The binder covered a surface built mostly from β-strands: an exposed strand edge, a hydrophobic patch beside it, and a rim of basic side chains. This surface belonged to the target, a pyridoxamine 5'-phosphate oxidase putative domain-containing protein from unclassified Spirochaetota. All structures and binding outcomes here were computed, and none was measured.

Target sequence: MAILESNVIQNLEENSLCTVVSVARYRLASRTMMYAYNAGKIYLLTANTTGKLDDMKYTDKGLLHIGNGKLDDMNSYDISIPGYFEVLKEDNPLFQEGYLTLAKKNPEVLGIMNSDMKNAYSLILFKYREIRAWTLLQALSGEEKTVIKV

Starting minibinder, 64 residues: MRYTIELESGKTIEVEFEPDDKTDEDFEAKVANLLRLFREGSIDPAELAEARRVVAALRELKRS

Folding the sequences together gives this model.
Amino acid sequence: MAILESNVIQNLEENSLCTVVSVARYRLASRTMMYAYNAGKIYLLTANTTGKLDDMKYTDKGLLHIGNGKLDDMNSYDISIPGYFEVLKEDNPLFQEGYLTLAKKNPEVLGIMNSDMKNAYSLILFKYREIRAWTLLQALSGEEKTVIKV
Amino acid sequence: MRYTIELESGKTIEVEFEPDDKTDEDFEAKVANLLRLFREGSIDPAELAEARRVVAALRELKRS
Repeated sequence: MAILESNVIQNLEENSLCTVVSVARYRLASRTMMYAYNAGKIYLLTANTTGKLDDMKYTDKGLLHIGNGKLDDMNSYDISIPGYFEVLKEDNPLFQEGYLTLAKKNPEVLGIMNSDMKNAYSLILFKYREIRAWTLLQALSGEEKTVIKV
Repeated sequence: MRYTIELESGKTIEVEFEPDDKTDEDFEAKVANLLRLFREGSIDPAELAEARRVVAALRELKRS
């Protein structure tokens, strides 16, 4: 009945877009954002003009949502990941790893990484301690989300 | 207490939340507020769905 951890990881690996909800004092914002998951790390990429970085001045807290939205598929899933944003600077050893991780899913990212265009974007490490997930079947059965501690 | 929700379109709406709102009753009150805005014509169906997702995310964050 409960979604398996291996299925949750596979779903994270297979997707490239998420909904990001950010919290800054009493201001909440929602955005679609490119992401990539690899070996327990989640990287996000966003253009500097989106206003997301302004929210991070006040708090780094947020939640990622990944789901495939199929109401007619009992195995459709909803993944939510509470956590914190860290903007990576170019001198951080994870900077190159983050860009390469994103590029595996979206090859156009290599063009950004290898050009001055990277100055118009922010690479973000999303730091988290748990992943919450369920299938539509779990939700309709009244079950709680499965929690995967990391 | 009063939250501002910025939708992806850039539109902002205000929603009143109770202090320490970790209960299902607090969540229902937030949803009712959003439905009122929708019935008034202040937000459209897509904006309502997005705002409900944001409220649900806030609920999850407060539970963690």

The binder's first strand paired with the target's edge, T4 and E6 making backbone hydrogen bonds along target Y26, L28 and S30. Its second helix lay across target V21, L28 and L63 and reached R132 and K145. Each trial mutated the best binder so far, called the parent.

## Trial 1: R2->F and V54->D

Together, R2->F and V54->D were predicted to diminish binding greatly. Binder R2 had only grazed target Y26, whereas V54, on the second helix, rested against target L28. The variant could not be placed reliably. Burying a carboxylate beside leucine was a plausible cost, although the two mutations were not separated.

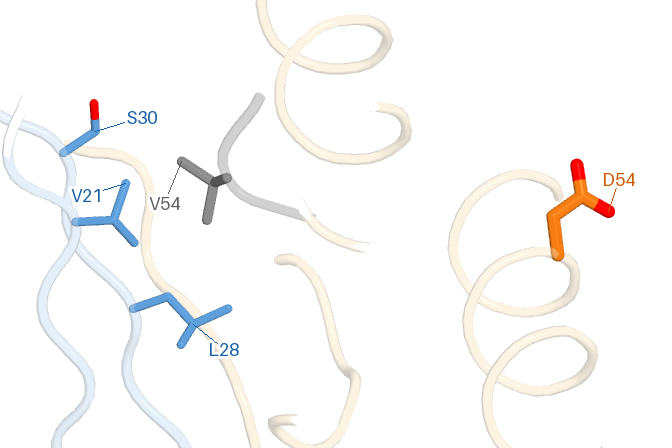
V54->D near target V21, L28 and S30, with the variant laid onto the parent's pose (old side chain gray, new one orange, target residues blue). These views use one predicted model apiece and draw its polar contacts as dashes; some don't hold up in repeat predictions, and the text doesn't count them.

## Trial 2: E8->Y

Predicted affinity decreased with E8->Y. In the loop after the binder's first strand, E8 had touched target R31 and T32 and hydrogen-bonded to the side chain and backbone of T32. Tyrosine left the binding mode uncertain, perhaps because its ring could not reproduce that compact polar fit.

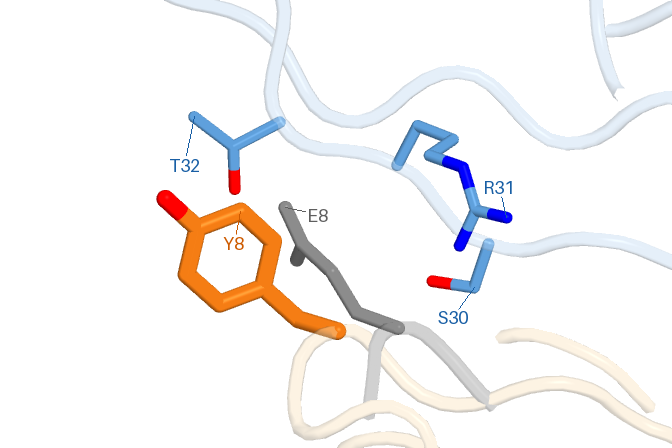
E8->Y beside target S30, R31 and T32.

## Trial 3: T4->W and V54->I

The pair T4->W and V54->I left predicted affinity about the same, so the parent stayed. Binder W4 kept the strand pairing and leaned on target Y26, while I54 reached beyond target L28 to V21, A29 and S30. However, binder E6 and E8 lost hydrogen bonds to the target backbone, which may have offset the added packing.

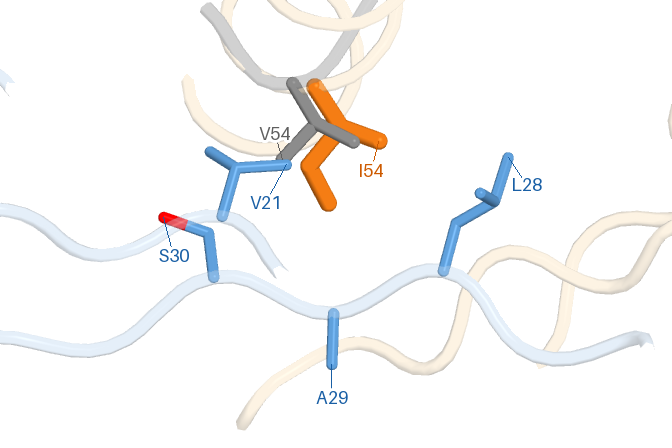
V54->I among target V21, L28, A29 and S30.

## Trial 4: E6->D

E6->D was expected neither to help nor to hurt, and was not kept. The shorter acid retained the salt bridge to target R27 and traded a backbone hydrogen bond with target S30 for one involving R31. It also sat near the like-charged target D55, and binder E8 let go of target T32.

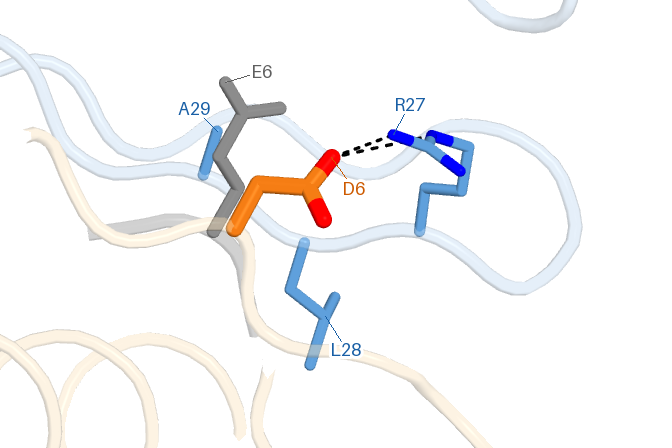
E6->D next to target R27, L28 and A29.

## Trial 5: E6->V and E60->D

Combining E6->V with E60->D was expected to hurt. Valine could not replace the salt bridge from binder E6 to target R27. On the second helix, E60 had hydrogen-bonded to target S80 and formed salt bridges with target R132 and K145, a network that aspartate might struggle to span. No dependable pose emerged, and either mutation could have been responsible.

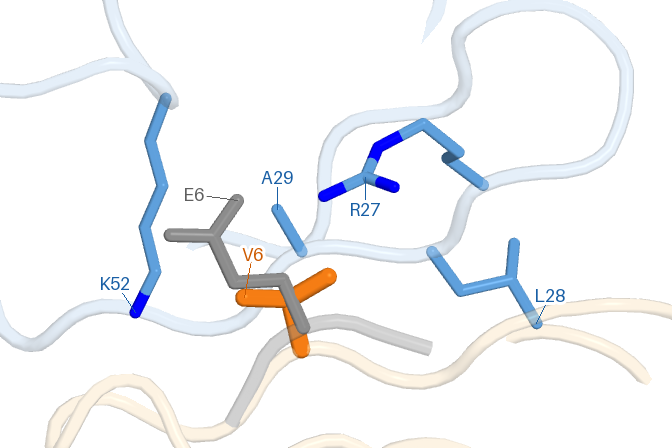
E6->V with target R27, L28, A29 and K52.

## Trial 6: I5->F and E8->W

With I5->F and E8->W, predicted affinity decreased sharply. Binder I5 had sat against target L28, and E8 had held target T32. Large rings may have crowded the strand pairing or displaced the loop, but the complex was too uncertain to show which.

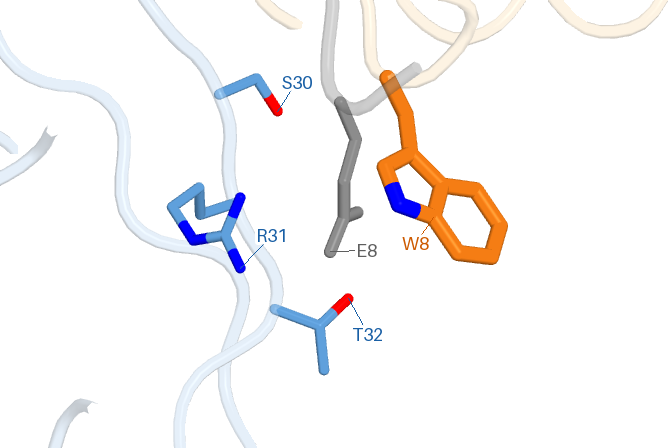
E8->W near target S30, R31 and T32, with the variant superimposed on the parent's pose.

## Trial 7: Y3->M and E60->D

Y3->M with E60->D was expected to hurt badly. The first removed a ring that lay on target Y26 and L28, and the second shortened the acid facing target R132 and K145. The variant had no trustworthy placement. E60->D had now appeared in two losses, though never alone.

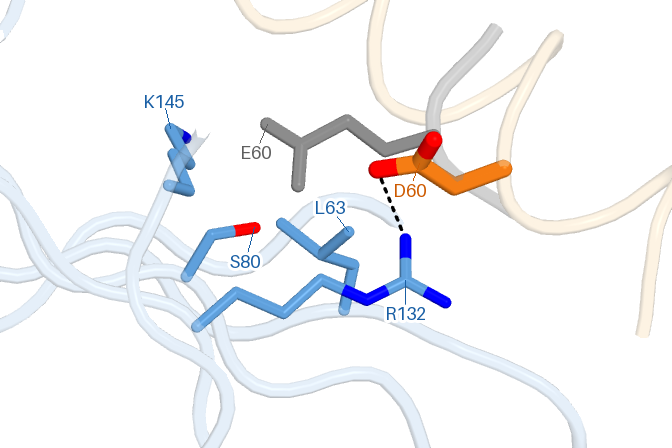
E60->D facing target L63, S80, R132 and K145.

## Trial 8: Y3->W

Y3->W was predicted to boost binding, and the variant became the parent. Tryptophan kept the contacts with target Y26 and L28 and extended to V23 and R27. Elsewhere, binder E50 gained a hydrogen bond to target S30. The broader indole ring probably covered more of the nonpolar surface beside the paired strands.

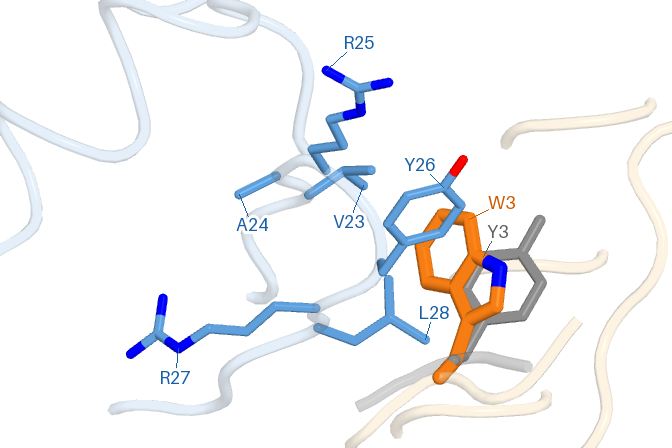
Y3->W against target V23, A24, R25, Y26, R27 and L28.

## Trial 9: E6->D

On the new parent, E6->D decreased predicted affinity. Here binder E6 formed salt bridges with both target R27 and R31. Aspartate preserved the strand pairing but bridged only to R27. Losing R31, which the starting design's E6 had not engaged, may explain why a previously neutral mutation now carried a cost.

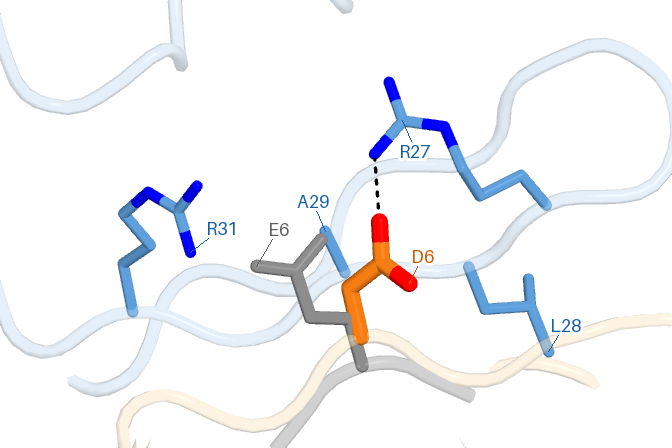
E6->D alongside target R27, L28, A29 and R31.

## Trial 10: F38->Y

F38->Y made no appreciable difference to predicted binding and was dropped. Neither ring, on the binder's first helix, made lasting contact with the target. A salt bridge appeared between binder R63 and target E144, without evident benefit.

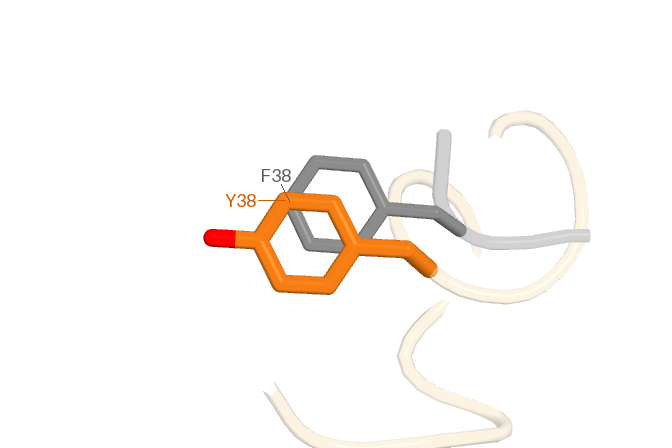
F38->Y, with no target residue close enough to draw.

## Trial 11: E8->L

The mutation E8->L was predicted to diminish binding. Leucine lay against target S30 and R31 but gave up the hydrogen bonds to T32, and binder W3 lost contact with target V23. Together with the tyrosine result, this suggested that greasy bulk was a poor substitute for glutamate in this loop.

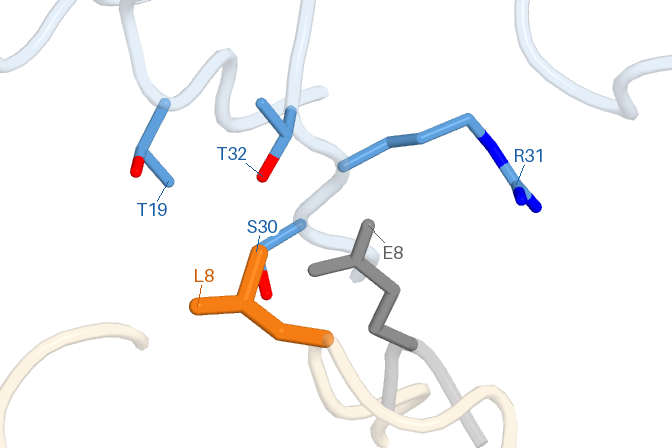
E8->L near target T19, S30, R31 and T32.

## Trial 12: E6->D and F17->I

Predicted affinity increased when E6->D was joined by F17->I, and both were carried forward. Binder D6 again kept the salt bridge to target R27 and lost that to R31. On the binder's second strand, F17 had made no persistent target contact, and I17 merely brushed target L28.

Because E6->D alone had lowered predicted affinity on this same parent, the difference lay with F17->I. The contacts did not explain it; a change in the binder's own packing was one possibility.

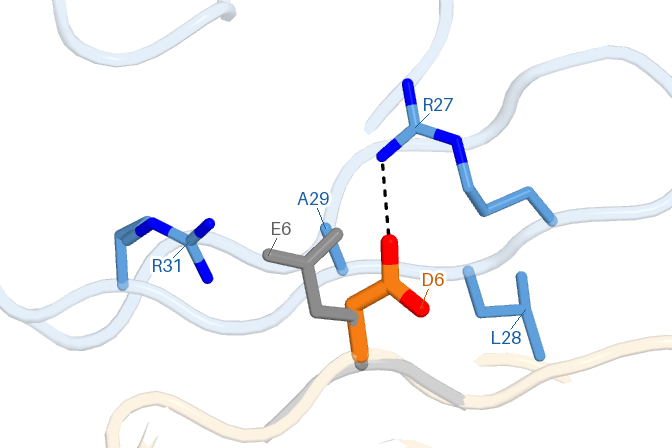
E6->D and target residues R27, L28, A29 and R31.

## Trial 13: R2->L

Predicted binding was essentially unchanged by R2->L, and the parent was retained. Leucine, like arginine, only skimmed target Y26, so this side chain seemed to contribute little. That made V54->D the likelier cause of the loss in trial 1, without proving it.

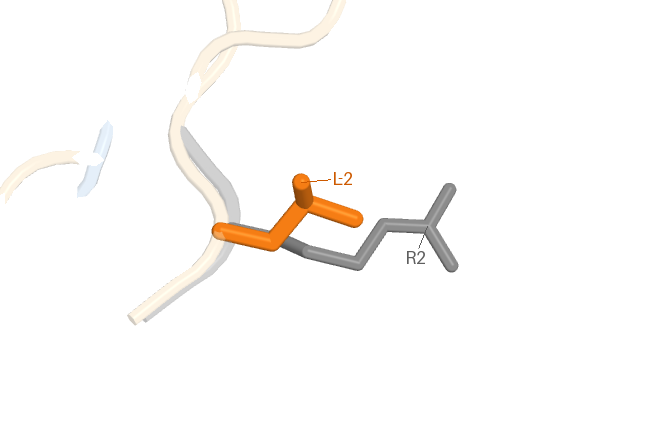
R2->L, with no target residue within drawing distance.

## Trial 14: E60->K and S64->G

E60->K and S64->G were together expected to hurt severely. Binder S64, at the chain's end, had made only glancing contact with target K61 and R132. Lysine at position 60 reversed the charge that had paired with target R132 and K145. Repulsion was the likely explanation, though the mutation was not isolated and no reliable complex emerged.

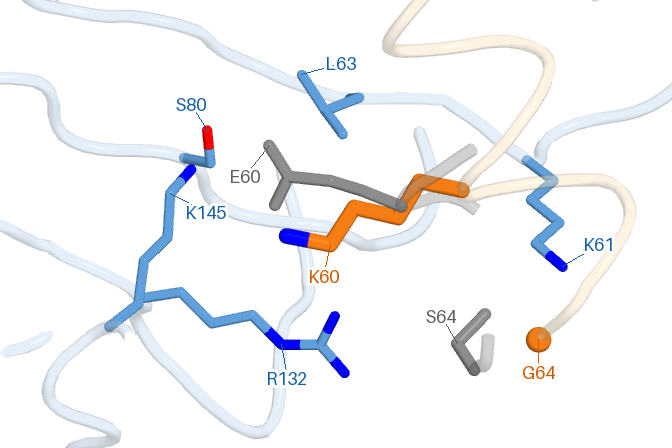
E60->K and S64->G with target K61, L63, S80, R132 and K145.

## Trial 15: I5->L and E60->S

A large decrease in predicted affinity followed I5->L and E60->S. Binder L5 still touched target L28 and added A29. S60 kept a backbone-mediated hydrogen bond with target R132, but lost the salt bridges, the hydrogen bond to target S80 and the packing against target L63. Binder V54 and A57 also lost hydrophobic contacts. A new salt bridge from binder E8 to target K52 apparently could not compensate.

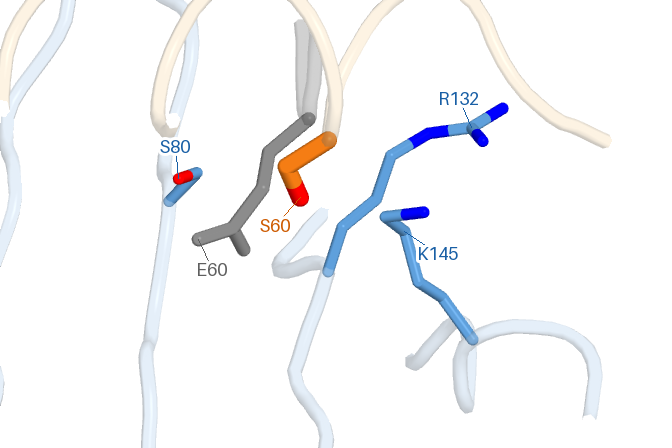
E60->S near target S80, R132 and K145, with the parent laid onto the new pose.

## Trial 16: T4->I and E60->S

Pairing T4->I with E60->S was predicted to diminish binding markedly. Binder I4 kept its backbone hydrogen bonds and touched target R27, while D6 lost its pairing with target S30. Serine again gave up most of the glutamate's network. Similar losses with different partners pointed toward position 60 as the shared cause.

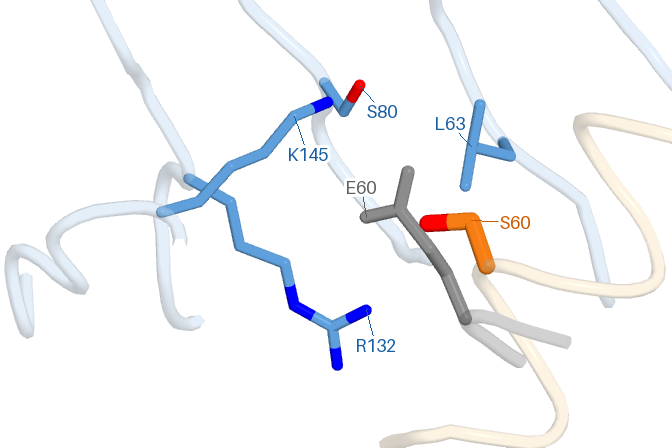
E60->S opposite target L63, S80, R132 and K145.

## Trial 17: V54->A and K62->R

V54->A with K62->R was expected to help, and both entered the parent. Alanine kept contact with target L28 but not V21, and binder L58 regained a contact with L28 that it had lost in trial 12. Neither residue at binder position 62 engaged the target consistently. A smaller side chain at 54 may have let the helix settle better, but neither mutation could be credited alone.

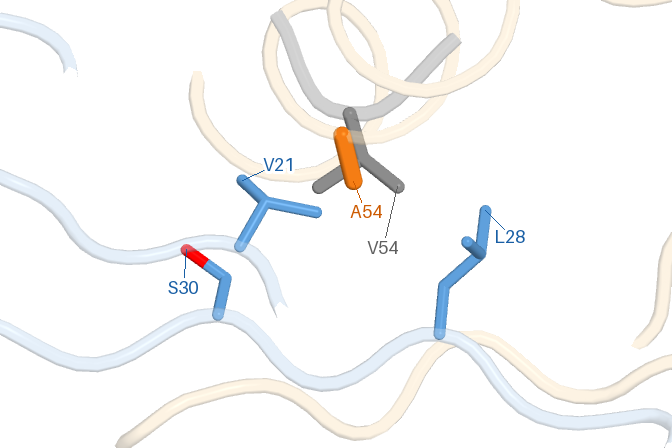
V54->A beside target V21, L28 and S30.

## Trial 18: E25->A and N33->Q

After E25->A and N33->Q, predicted affinity stayed about level, and neither was kept. Both positions lay on the binder's first helix and had no sustained target contact before or after.

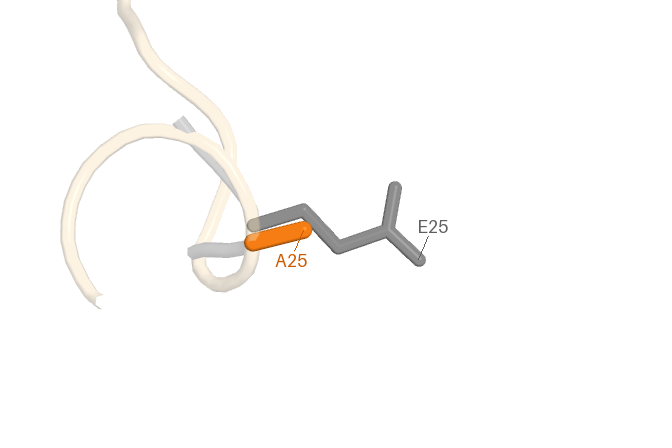
E25->A, with no target residue near enough to show.

## What the predictions favored

The best design came from trial 17. It carried Y3->W, E6->D, F17->I, V54->A and K62->R, had a confidently modelled interface, and was predicted to bind far better than the start.

Final sequence: MRWTIDLESGKTIEVEIEPDDKTDEDFEAKVANLLRLFREGSIDPAELAEARRAVAALRELRRS

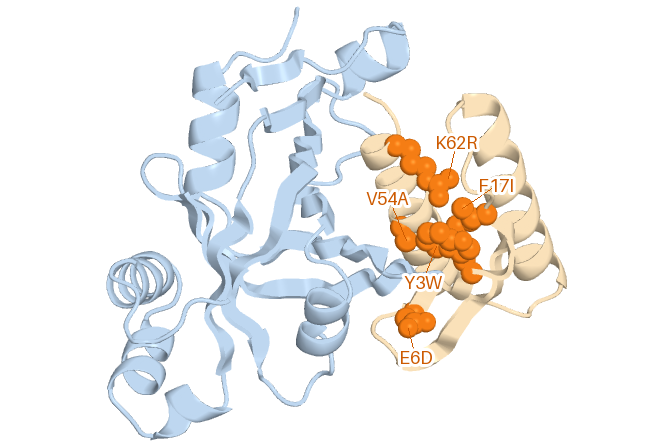
The whole final complex, with the target pale blue, the binder pale orange and side chains that differ from the start as orange spheres.

Along the target's strand edge, the predictions favored backbone pairing through binder positions 4 and 6, with a broad aromatic at 3, where tryptophan outdid tyrosine. An acid at 6 complemented target R27, although shortening it was never a gain alone. Glutamate at 8, hydrogen-bonded to target T32, was preferred to leucine or an aromatic ring.

Over the hydrophobic patch, the favored design placed binder I5, A54 and L58 around target L28, and A57 and L61 against target L63. Position 54 accepted nonpolar side chains from alanine to isoleucine. At the basic rim, the predictions favored glutamate at binder position 60, long enough to lie across target L63 and reach S80, R132 and K145. Every variant that replaced it fared worse, although each carried a second mutation.

The predictions therefore argued against shortening, neutralizing or reversing that acid, putting hydrophobic bulk at position 8, and, less certainly, placing an acid at 54 or removing the ring at 3.